# Replacements in a minibinder against an arginine repressor

The binder covers a largely hydrophobic patch of β-sheet, an exposed strand edge and a neighbouring helix on the arginine repressor from unclassified Gemmatimonadota. Every structure and every effect on binding described here comes from computation, not experiment.

Target sequence: MKAKRHAAILQLVRDHQIPNQERLRELLEKEGFEVTQATLSRDMRDLGLIKATADDGTHYYATQDDELLPAPQLAPLVPSLLLRSDSVGTFLVLRTPTGSASALAAALDHENWPEVIGSIAGDDTVLLICKNVPDRQKLARRIAELAGRGR

Starting design, 91 residues: SPPSELVVPLRVRRRGEVRHFPIRIRLPDDEADLIREARRAVDEIVELLREHFGLDAPEAYAIFVERMFAGAPDPRGRRAVELMVRIIREQ

The two are predicted to dock like this:
Amino acid sequence: MKAKRHAAILQLVRDHQIPNQERLRELLEKEGFEVTQATLSRDMRDLGLIKATADDGTHYYATQDDELLPAPQLAPLVPSLLLRSDSVGTFLVLRTPTGSASALAAALDHENWPEVIGSIAGDDTVLLICKNVPDRQKLARRIAELAGRGR
Amino acid sequence: SPPSELVVPLRVRRRGEVRHFPIRIRLPDDEADLIREARRAVDEIVELLREHFGLDAPEAYAIFVERMFAGAPDPRGRRAVELMVRIIREQ
């Protein structure tokens, strides 16, 4: 399935410094994905992979900064990507499927809600940062409303 | 082969600006070396949270480590996370 293959590609480029397409294909094959070079090349374009240079001069595939892409709409994403949320102090912690945290974070940033001073996204977790507990409570209510609306 | 490091690819967002901070934590077999690596990682995380969000409370750092690194699948990675939380709380 294309979605599972795309998630595997993203995980591999995050877990390894992959210098060329054949190395990526080899790693995908070890994960159980048999792909042609043509298919892999299209997948890499669809995912927006770029060849980056590390501070030490080495080259590897990386994901493009998602601020260069149109921000997705938050309302349909919350029901589809939010697995759970937890409130801790002034933080709201959102869990997503593997590889989906950055998309949800980008949509949240685009909404520009004043309760959120910023966010940090990993692979499956978004940490939303508020300046105080009342703002975090408002944010949690907004997220919960969106989660109930898209069912 | 078991992984020799834990990599957490962080993206920090503020008002449309995105910065990338891949946090890499080596997982040496020696416990003293692992503790030193955990200390280095904590320093990097504290600097990230202070620089970008002005957070200077140990409980905020502990929550961050616990929640952003919760998915460490192997025992050495989980040990590294436990050490980081302990180091934070002893500050």

The binder's first strand pairs with the backbone of target S119 and A121. Its first two helices cover target V88, F91, V93, I120, L127 and I129, a patch flanked by the target's acidic D86 and D109. Each step modifies the baseline, meaning the best design so far.

## Step 1: H20Y + F53V + A70V

Predicted affinity falls sharply relative to the starting design. In the binder's first helix, F53 spans target G118, I120 and I129, whereas valine reaches only I120, and the pose shifts. The other new side chains merely graze the target, so the missing ring is the likeliest cause.

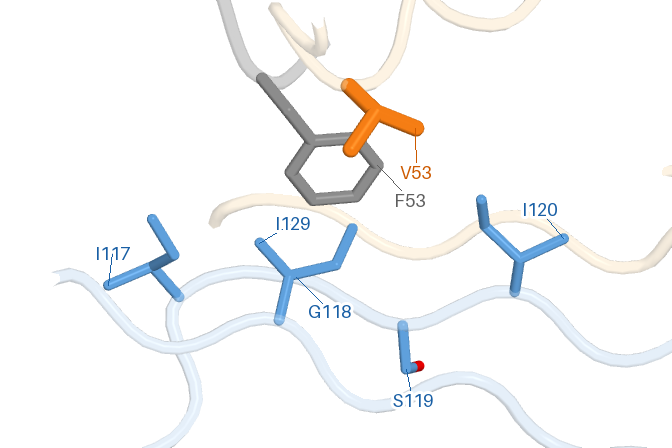
F53V near target G118, I120 and I129, with the old side chain gray, the new one orange and target residues blue. Throughout, dashed lines are the polar contacts of just the one model drawn; the description keeps to bonds found in a majority of the models.

## Step 2: R11S + R40K

After these replacements, the binder shows a predicted gain in affinity, and both are carried forward. Binder position 11 keeps its backbone hydrogen bond to target A121, and position 40 still makes no lasting contact. Binder R13 newly rests against target D109, but the contacts offer little further explanation.

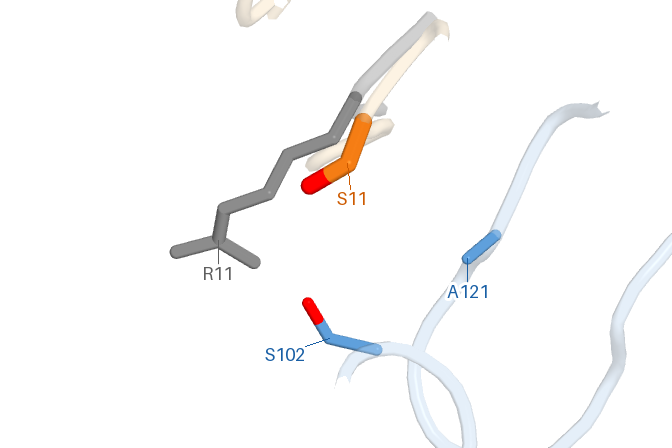
R11S near target S102 and A121, with the old binder laid onto the new pose.

## Step 3: R15Y + E17Q + A60N

Binding is expected to be far weaker than the baseline's. No reliable pose emerges, so new contacts cannot be assigned. Binder R15 and E17 are peripheral in the baseline, whereas A60 sits against target F91, where a larger, polar asparagine may fit poorly.

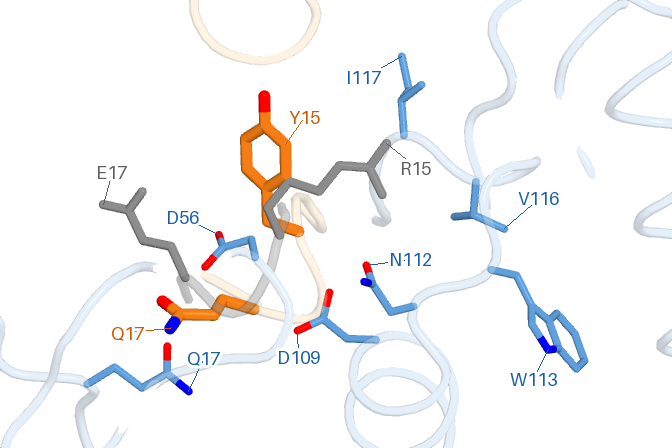
R15Y and E17Q laid onto the earlier pose, near target D109, N112 and V116.

## Step 4: R13Y + I63T + R67Y

The modelled affinity exceeds the baseline's, and this variant takes its place. On the binder's first strand, Y13 retains contact with target A105, A106 and D109 and hydrogen-bonds to the S102 backbone. In the binder's second helix, T63 preserves isoleucine's contacts, while Y67 trades a salt bridge with target D86 for a hydrogen bond and lies across D86, V88 and V93. Tyrosine may suit these partly polar margins, although no replacement is isolated.

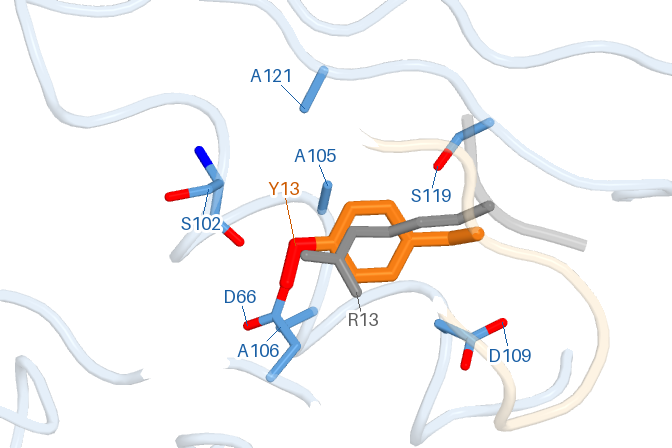
R13Y beside target S102, A105, A106 and D109.

## Step 5: Y13I + R15I + F64M

Computed affinity drops relative to the baseline. Binder I13 keeps the strand pairing but loses target A106 and the hydrogen bond to S102, which may explain the decline. Binder I15 and M64 retain their predecessors' contacts.

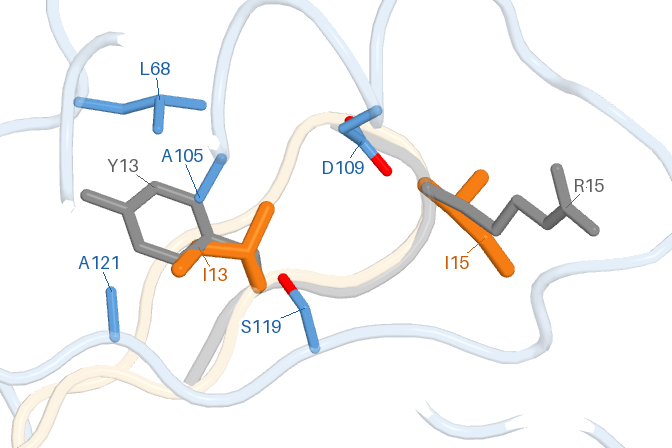
Y13I and R15I near target A105 and D109, with the old binder laid onto the new pose.

## Step 6: S11R + Y13S + F64L

With these replacements, predicted affinity roughly matches the baseline's, and none is kept. Binder S13 gives up the ring's packing but hydrogen-bonds to target D109, while binder R11 covers target S102, A105 and A106 and forms a salt bridge with D109. Arginine thus appears to stand in for tyrosine. Binder L64 keeps target L127 but loses I120.

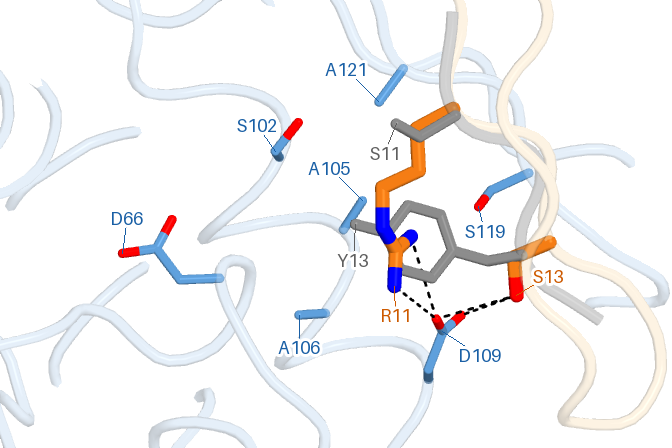
Y13S and S11R beside target S102, A105, A106 and D109.

## Step 7: L48F + F53I

We would expect much weaker binding than the baseline's. Binder I53 holds target I120 and I129 but loses G118, while binder F48 gains I120. Glycine leaves backbone exposed, and a flat ring plausibly covers it better than branched isoleucine or valine.

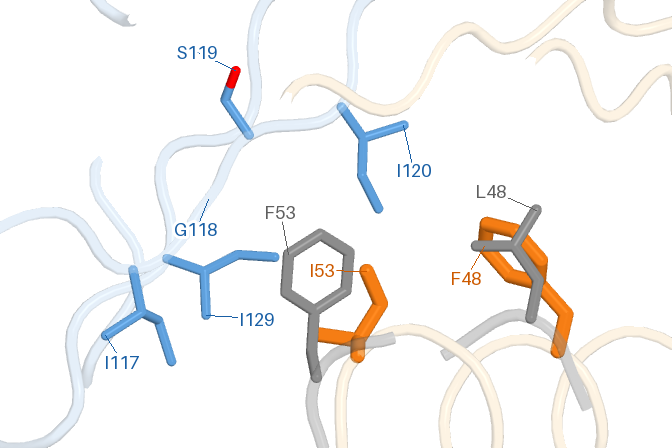
F53I and L48F near target G118, I120 and I129.

## Step 8: P9S + S11Y + Y67N

The predicted affinity of this combination trails the baseline's. Contacts at binder positions 9 and 11 are unchanged. Binder N67 keeps target V93 and hydrogen-bonds to R95 but leaves D86 and V88, suggesting that a short amide cannot replace tyrosine's reach.

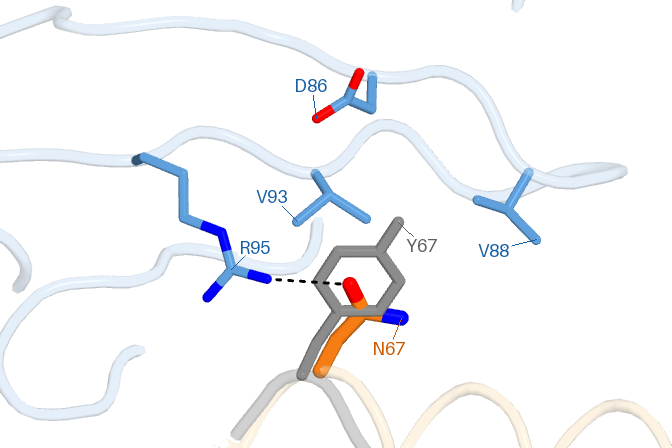
Y67N among target D86, V88, V93 and R95.

## Step 9: Y13F + R15Q + M68N

For this variant, modelled affinity falls far below the baseline's. Binder F13 lacks the hydroxyl to bond with target S102, and binder Q15 loses the backbone bond to target D109. Binder N68 exchanges target I120 and A121 for G122 and the D123 backbone. Lost hydrogen bonds and poorer hydrophobic cover may both contribute.

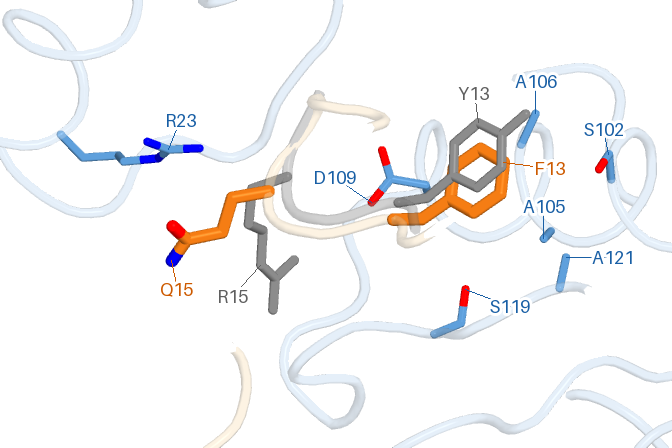
Y13F and R15Q near target S102 and D109, with the old binder laid onto the new pose.

## Step 10: V18I + H20R + F64M

After these replacements, the binder shows approximate parity in predicted affinity, so the baseline stands. On its second strand, R20 gains a salt bridge with target D66, without evident net benefit, and binder I18 only brushes the target. Binder M64 meets target I120 and L127 as phenylalanine does, suggesting that this ring is dispensable.

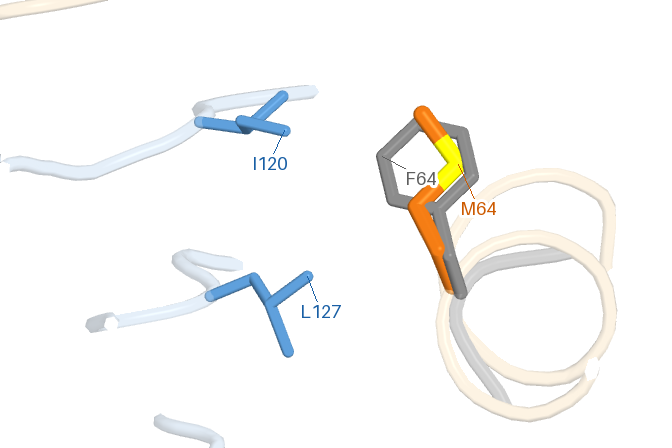
F64M against target I120 and L127.

## Step 11: Y13L + G16Y + T63M

Expected binding is far weaker than the baseline's. The variant cannot be placed with confidence, so contacts cannot explain the result. Binder G16 normally bonds to target D109 through its backbone, and tyrosine might distort that loop, though either other replacement could be responsible.

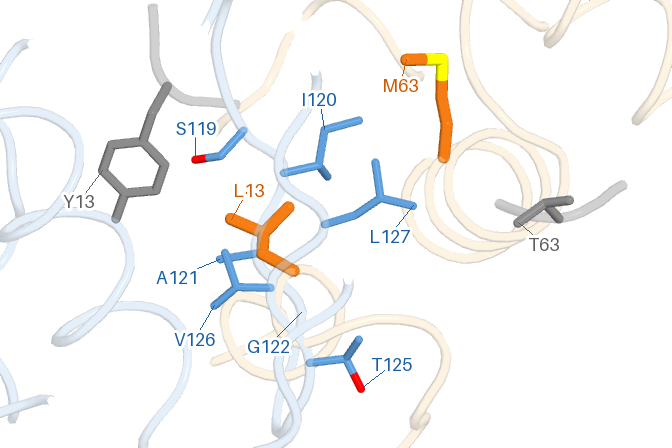
Y13L and T63M laid onto the earlier pose, with target S119, I120 and L127.

## Step 12: L49N + A60V + M68F

The computed affinity lags behind the baseline's. Binder F68 gains target G122 and L127 but loses A121, while binder Y67 loses its packing against target D86 and V88. Binder V60 still meets target F91, and binder N49 hardly reaches the target. Extra bulk at 60, or polarity at 49 within the first helix, may be the liability.

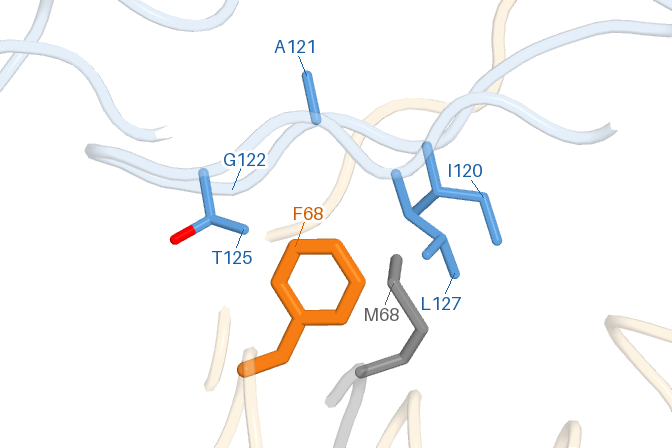
M68F near target I120, G122, T125 and L127.

## Step 13: S11R + M68F

Predicted affinity stays about level, and the baseline is retained. Binder F68 repeats its contacts from step 12, while binder R11 touches target S102 without a salt bridge to D109. The comparison points to L49N or A60V as the source of the preceding loss.

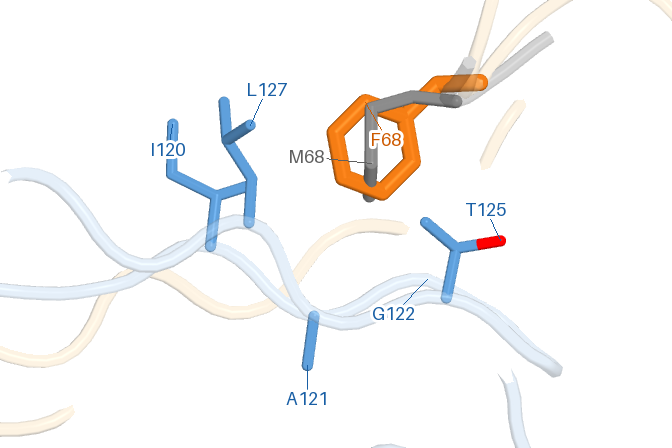
M68F beside target I120, A121, G122, T125 and L127.

## Step 14: A60I + Y67L + M68L

These replacements bring a large predicted loss in affinity relative to the baseline. Binder L67 retains only target V93, and binder L68 only target T125. Target F91 still meets binder position 60 but loses binder T63. Thinner packing along the second helix is a plausible cause.

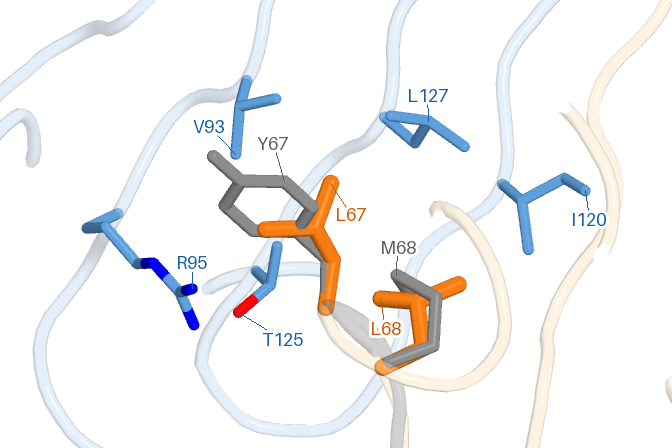
Y67L and M68L near target V93 and T125, with the old binder laid onto the new pose.

## Step 15: F64L + M68F + V85I

We would expect stronger binding than the baseline's, and all three replacements are kept. Binder L64 largely withdraws from the interface, while binder F68 spreads over target I120, A121, G122, T125 and L127. The smaller leucine may make room for the ring one helical turn away. Binder I85, in the third helix, has no persistent target contact, but an indirect contribution remains possible.

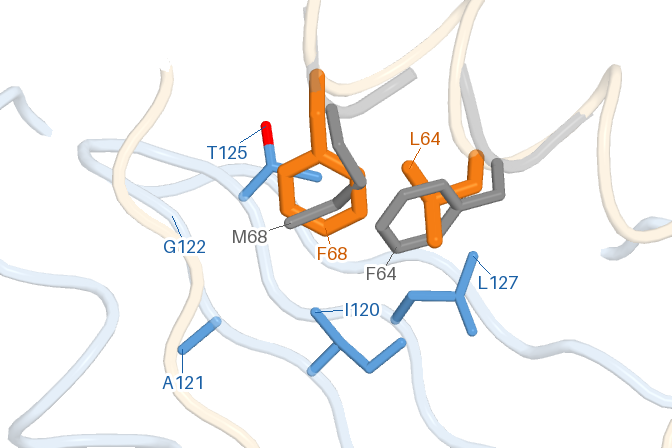
M68F and F64L near target I120, A121, G122, T125 and L127.

## The resulting design

Step 15 gives the best design overall, with a confidently modelled interface and far stronger predicted binding than the start. It carries R11S + R13Y + R40K + I63T + F64L + R67Y + M68F + V85I.

Final sequence: SPPSELVVPLSVYRRGEVRHFPIRIRLPDDEADLIREARKAVDEIVELLREHFGLDAPEAYATLVEYFFAGAPDPRGRRAVELMIRIIREQ

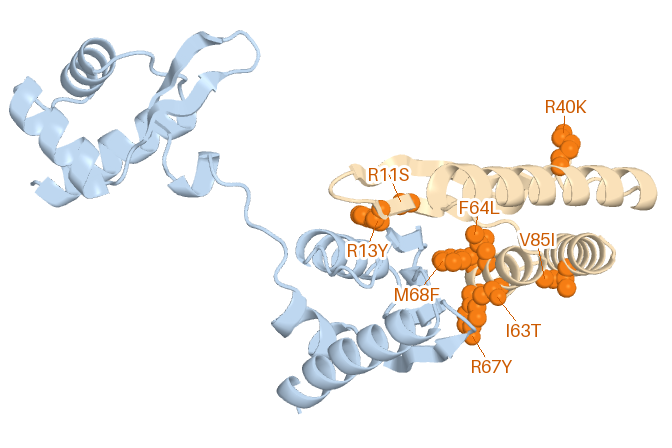
The final complex, with the target pale blue, the binder pale orange and side chains that differ from the start as orange spheres.

## What the target wants from a binder

The predictions favour backbone pairing of binder positions 11 and 13 with target A121 and S119, together with a side chain covering the target helix at A105, A106 and D109. Binder Y13 provides that cover, and R11 with S13 appears comparable.

Over the sheet, they favour binder F53 on target G118, I120 and I129, a small alanine at binder position 60 against target F91, and binder Y67 linking target D86 and V93. Binder position 68 suits methionine or phenylalanine, the latter faring best alongside L64 and I85, while position 64 tolerates several hydrophobic side chains.

Because replacements always come in groups, individual preferences remain inferences. Within that limit, the predictions argue against β-branched residues at binder position 53, enlargement at 60, and leucine or asparagine at 67 or 68.